Side-chain substitutions in a minibinder against 8-oxo-dGTP diphosphatase

The target is 8-oxo-dGTP diphosphatase from Pseudomonadota.

Target sequence: MTLKLVVACILKDTQGRVLITQRPAGKFMEGFWEFPGGKIESGETPEKALMREIKEELGITLQEKDLIPYSFISYRYEEFHALIPVYFTTTWEGEVQGLELQQFCWITLDEISQFPMLPANQILVTRLIQDESFFLKN

Starting binder: MKVTIKGKEYEVEFVKDLEEIMKKYGFNEKAIEAFESFVEQAKKEDSEEEVFEVMLLLIAFFAPMPPEQKEKFLKYFEEALDEITEEIKSR

Predicted structure:
Amino acid sequence: MTLKLVVACILKDTQGRVLITQRPAGKFMEGFWEFPGGKIESGETPEKALMREIKEELGITLQEKDLIPYSFISYRYEEFHALIPVYFTTTWEGEVQGLELQQFCWITLDEISQFPMLPANQILVTRLIQDESFFLKN
Amino acid sequence: MKVTIKGKEYEVEFVKDLEEIMKKYGFNEKAIEAFESFVEQAKKEDSEEEVFEVMLLLIAFFAPMPPEQKEKFLKYFEEALDEITEEIKSR
Repeated sequence: MTLKLVVACILKDTQGRVLITQRPAGKFMEGFWEFPGGKIESGETPEKALMREIKEELGITLQEKDLIPYSFISYRYEEFHALIPVYFTTTWEGEVQGLELQQFCWITLDEISQFPMLPANQILVTRLIQDESFFLKN
Repeated sequence: MKVTIKGKEYEVEFVKDLEEIMKKYGFNEKAIEAFESFVEQAKKEDSEEEVFEVMLLLIAFFAPMPPEQKEKFLKYFEEALDEITEEIKSR
């Protein structure tokens, strides 16, 4: 069985919105939405993987000190098992761009149910909604 | 192999090194038992070396978790180990 180590981030803006990105055409579950992130490479810490992937994908710079460990998702897809450390942050440098030609959207938690999220990410959505006090306080 | 937790560096070569980190950072008995069961199954399937990096990642991610949410986070740790154990057994 293939284990895939993937890091993801909840980026929250000053209006209380979170960023989601759409999977591009030709990819696994194309058209579905997810929290931004990417594969953790061998020998790479989750924080460094996140910083690297977010810079490549969105053009913004994260700092390790601003990353709050938030959740961990374990999800079995048909062909692989995803293991996903999840971070939360409100702090970054730069403006978000779709540098890999992906669509992205800033949305409120009330709006997120309107988007077809990847199954593993749907677990995270449920946790965010149930954890309202954490989300509002941070 | 080296890992950094809360700014402190640890040299990790064996599973026992990981267990010492877990105890130092307040993993409860249930989490440690889940880890020990996972390691035992990985040895039975001759996959311990294969999953060592995953074990390191899990422990390094969960060890610095805030005290207020520690018990909730360790539940996720246990669930992840149980699911990986079942994957190892099924191959």

Every structure and outcome here is a computer prediction, and none comes from a lab measurement.

Trial 1 makes E83N in the binder's helix 4, and the calculation has no real preference. The glutamate hydrogen-bonds to target S74, whereas the shorter, neutral asparagine rests against S74 and H81. That bond appears to be replaceable, and the starting design stays the running best.

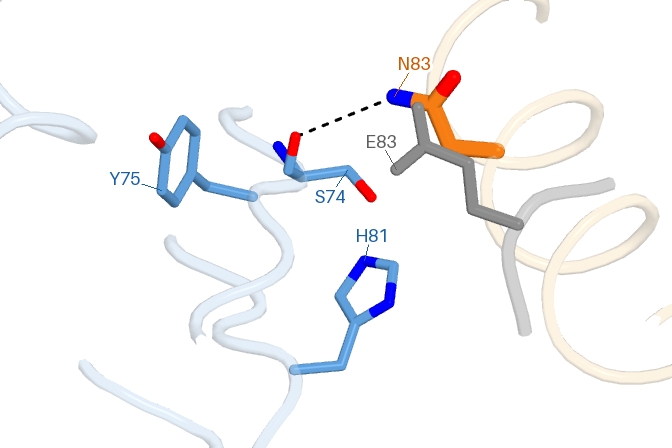
E83N near target S74, Y75 and H81, with the old side chain gray, the new one orange and target residues blue. Only one of the repeated predictions is pictured each time, with dashes for its possible hydrogen bonds; the description keeps to bonds found in a majority of the models.

Trial 2, R91Q at the binder's C-terminus, is strongly favored by the calculation. Arginine only grazes target M1, while glutamine settles against it. Elsewhere, binder V54, L58 and F73 pick up target L3, L83 and P69, although binder K72 loses its salt bridge to target D131. Shedding a long, positive side chain may matter more than the M1 contact itself. This design becomes the running best.

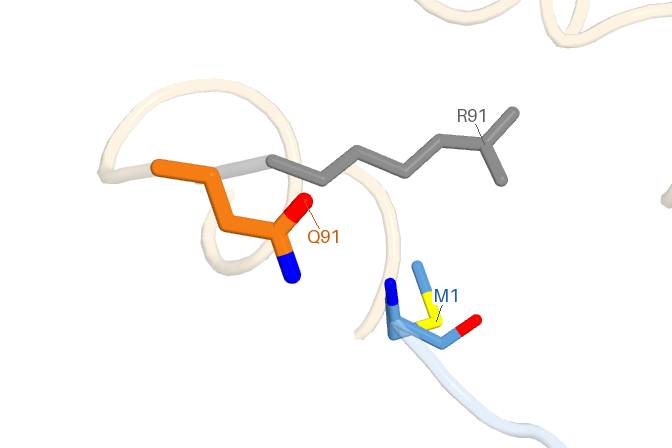
R91Q beside target M1.

In trial 3, A80S in helix 4 is expected to hurt a great deal. Alanine's methyl group sits against target F72, and serine gives that up for a hydrogen bond to target S74. A polar group is probably a poor neighbor for the aromatic ring, even when it finds a partner.

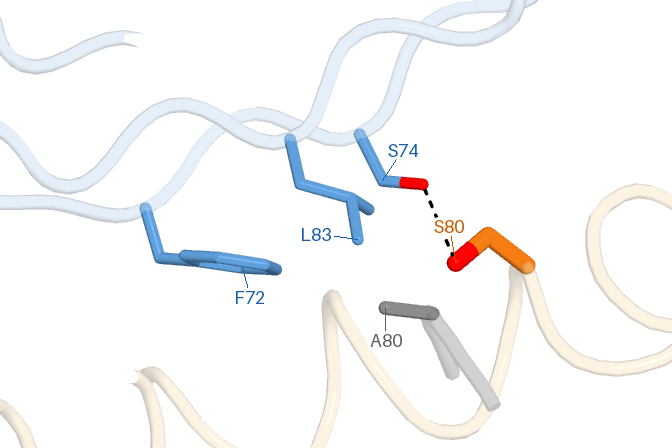
A80S with target F72, S74 and L83.

Trial 4 tries L57A in helix 3, which the calculation disfavors. Leucine reaches target L5 and I40, but alanine makes only glancing contact with L5 and P46. The likely cost is a hydrophobic patch left poorly covered.

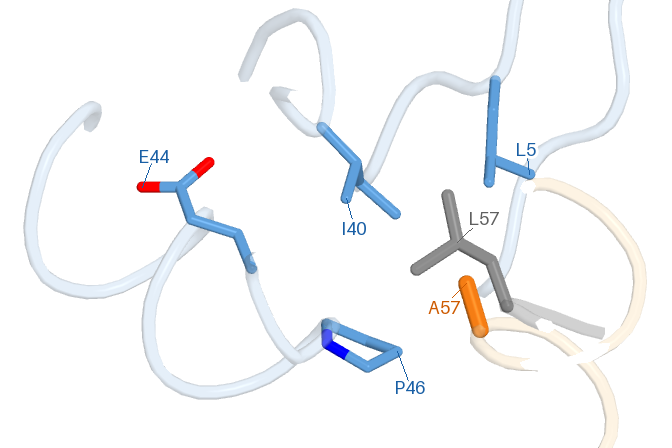
L57A with target L5, I40, E44 and P46.

Trial 5, F62I in helix 3, is expected to make little difference. Phenylalanine leans on target F72, while isoleucine has no lasting contact with the target. Binder F73 moves onto F72, which may compensate. The running best keeps F62.

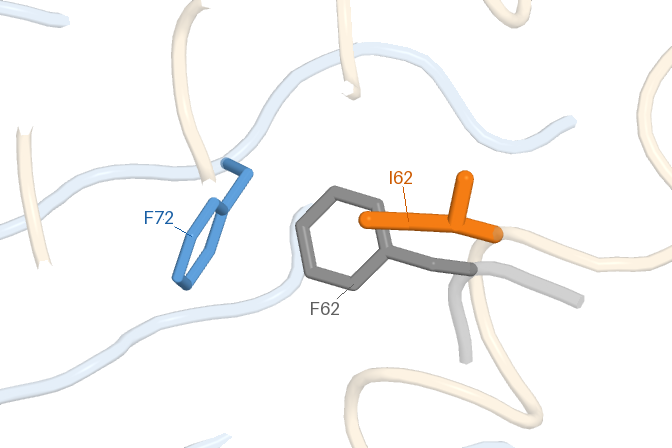
F62I next to target F72.

Trial 6 brings F73H to helix 4, and the prediction is about level. Phenylalanine lies against target P69, Y70 and S71. Histidine loses P69, keeps the others and adds a hydrogen bond to S71. A smaller, more polar ring seems to be a fair exchange here, but it is not carried forward.

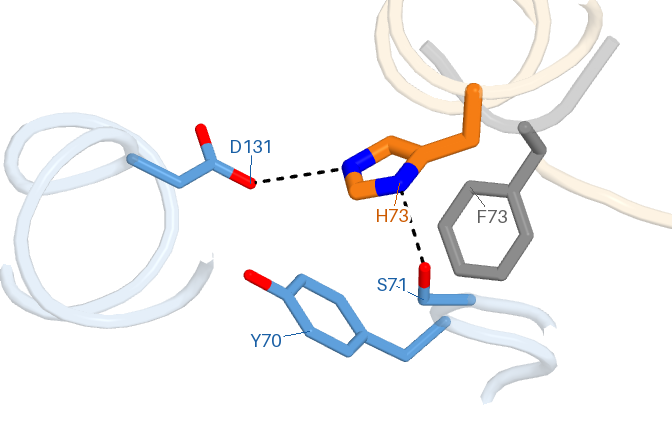
F73H with target Y70, S71 and D131, the old binder superimposed on the new pose.

Trial 7, I84M in helix 4, is heavily disfavored. Isoleucine nestles among target M1, L3, H81 and L83, and methionine holds on to H81 alone. Both side chains are nonpolar, so shape is the probable issue: the compact, branched isoleucine fills this spot in a way the long, flexible methionine does not.

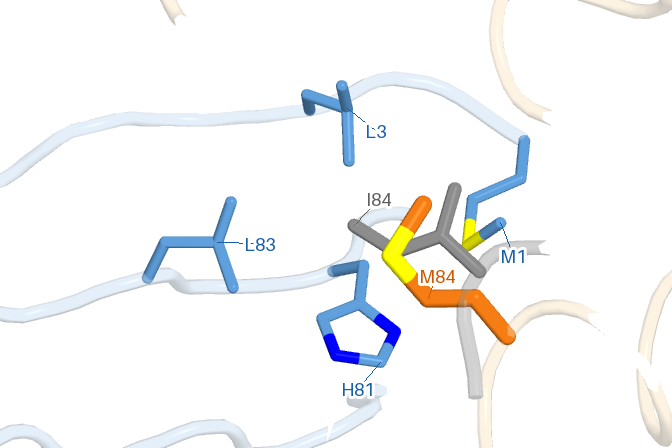
I84M with target M1, L3, H81 and L83.

In trial 8, T4S in the binder's first strand is essentially neutral in the calculation. Threonine just brushes target T45, and serine makes no consistent contact. A position this peripheral presumably has little to lose with a methyl group. The running best is unchanged.

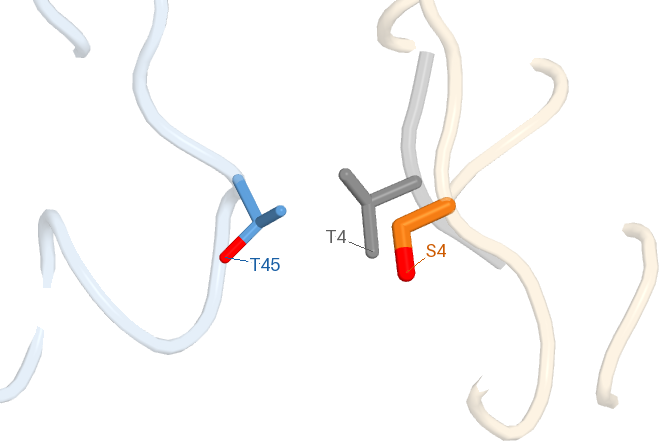
T4S near target T45.

Trial 9 is A80D, and it is expected to hurt badly. Aspartate leaves target F72 for S74, the binder shifts, and binder V54, L57 and L58 lose contacts with target L3, L5 and L83. Taken with the serine result, this suggests that position 80 needs a small nonpolar group against the ring of F72.

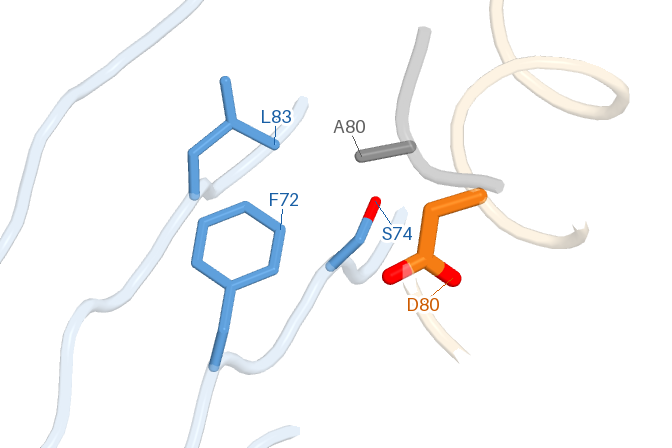
A80D with target F72, S74 and L83.

The calculation strongly disfavors trial 10, F61R in helix 3. Phenylalanine sits among target P69, F72, P85 and Y87. Arginine retains only P69 of these and reaches out to form a salt bridge with target E47, while the binder changes its pose. The new charge pair apparently cannot repay the loss of a ring in a hydrophobic pocket.

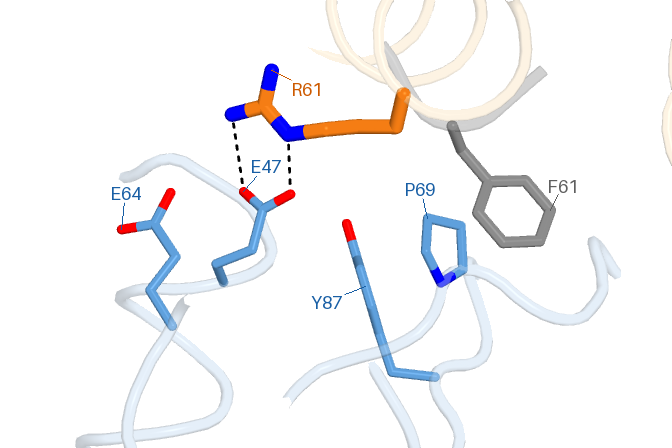
F61R with target E47, E64, P69 and Y87, the old binder superimposed on the new pose.

Trial 11, E87I in helix 4, is expected to hurt. Glutamate forms a salt bridge with target R76 and a hydrogen bond with target H81. Isoleucine can make neither, and simply lies against M1 and H81. This part of the target seems to reward charge and hydrogen bonding over extra nonpolar surface.

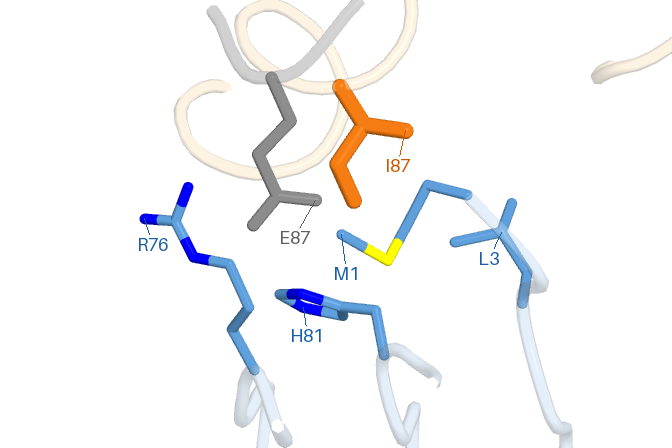
E87I with target M1, L3, R76 and H81.

Trial 12 puts M65W in the loop between helices 3 and 4, and the calculation disfavors it. Methionine touches target P69, and tryptophan extends that to Y70. However, binder F61 loses target F72 and binder F73 loses target S71. The bulky ring may unsettle its neighbors, though the contacts give no clear explanation.

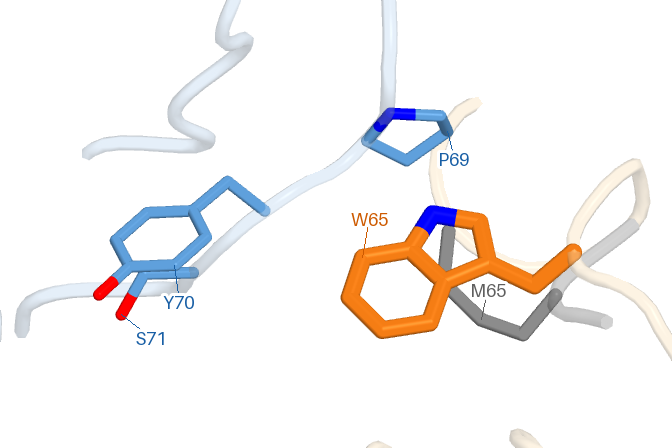
M65W with target P69, Y70 and S71.

Trial 13, Q91N, is expected neither to help nor to hurt. Asparagine is one carbon shorter than glutamine and hardly reaches target M1. Since that costs nothing evident, the earlier gain at this position more plausibly comes from replacing arginine with a neutral amide than from touching M1. The running best keeps Q91.

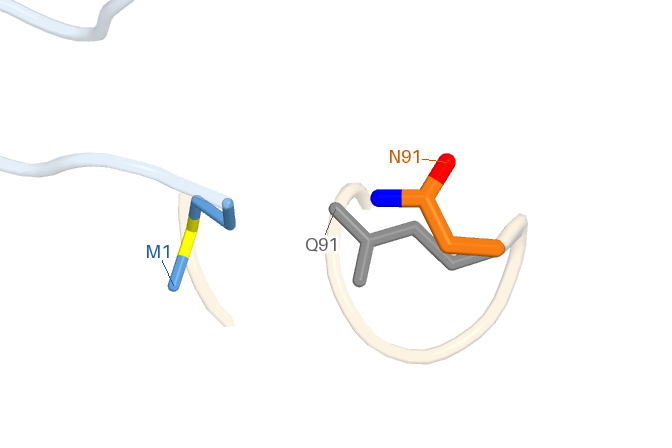
Q91N beside target M1.

With I84E, trial 14 is sharply disfavored. Glutamate keeps no stable contact in the site that isoleucine fills among target M1, L3, H81 and L83. The binder shifts, and its E83 loses the hydrogen bond to target S74. Burying a charge among mostly nonpolar residues is costly, so glutamate probably misses on chemistry as well as shape.

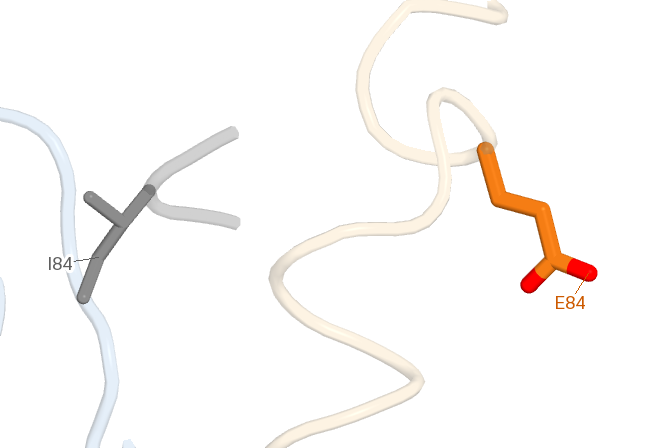
I84E with the old binder superimposed on the new pose and no target residue near enough to draw.

Trial 15, L58D in helix 3, is expected to do major harm. Leucine lies against target F72 and L83. With aspartate, the calculation cannot place the binder reliably, so there are no new contacts to interpret. A reasonable guess is that this hydrophobic surface cannot accommodate a carboxylate.

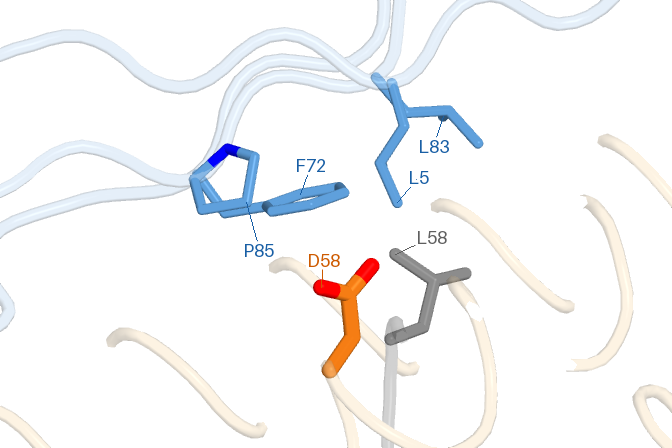
L58D with target L5, F72, L83 and P85, the variant superimposed on the earlier design's pose.

Trial 16, Y76D in helix 4, is expected to help. Tyrosine rests against target S71, F72 and R127, and aspartate trades that packing for a salt bridge to R127. Binder L57 also gains target P46, and binder F61 gains target S71 and V86, though similar shifts occur in disfavored designs. The likelier reason is that aspartate finds a positive partner beside the hydrophobic patch. This design becomes the running best.

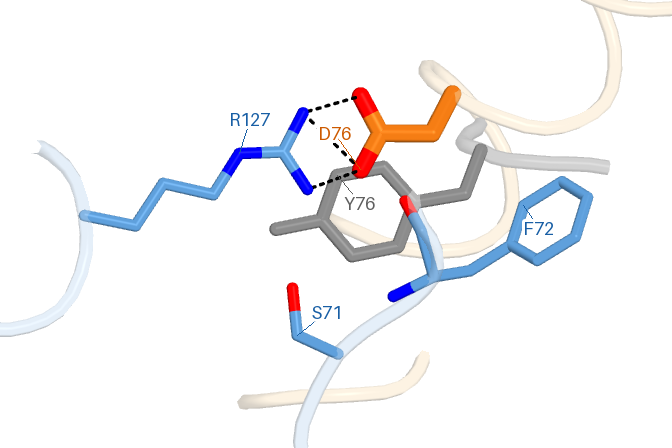
Y76D with target S71, F72 and R127.

The best design overall is therefore R91Q+Y76D. The calculation strongly favors it over the start and models its interface with confidence.

Final binder: MKVTIKGKEYEVEFVKDLEEIMKKYGFNEKAIEAFESFVEQAKKEDSEEEVFEVMLLLIAFFAPMPPEQKEKFLKDFEEALDEITEEIKSQ

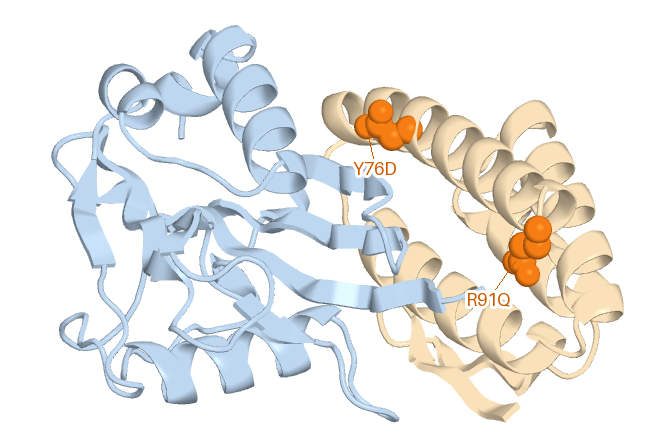
The final complex, with the target pale blue, the binder pale orange and the side chains that differ from the start as orange spheres.

For this target, the predictions favor a closely fitted hydrophobic center. On binder helix 3, that means a leucine-sized group at 57 against target L5, I40 and P46, a nonpolar side chain at 58 against F72, and an aromatic ring at 61 among P69, P85 and Y87. On helix 4, it means a small nonpolar residue at 80 against target F72 and a branched one at 84 among M1, L3, H81 and L83.

Around that center, the predictions favor acidic side chains facing the target's arginines, with binder D76 at R127 and binder E87 at R76, and a neutral amide over arginine at binder position 91. Binder positions 4, 62, 73 and 83 tolerate the substitutions tried. The predicted liabilities are polar or charged groups in the center, even when they gain a hydrogen bond or salt bridge, along with trimming position 57, putting methionine at 84 or tryptophan at 65, and making 87 nonpolar.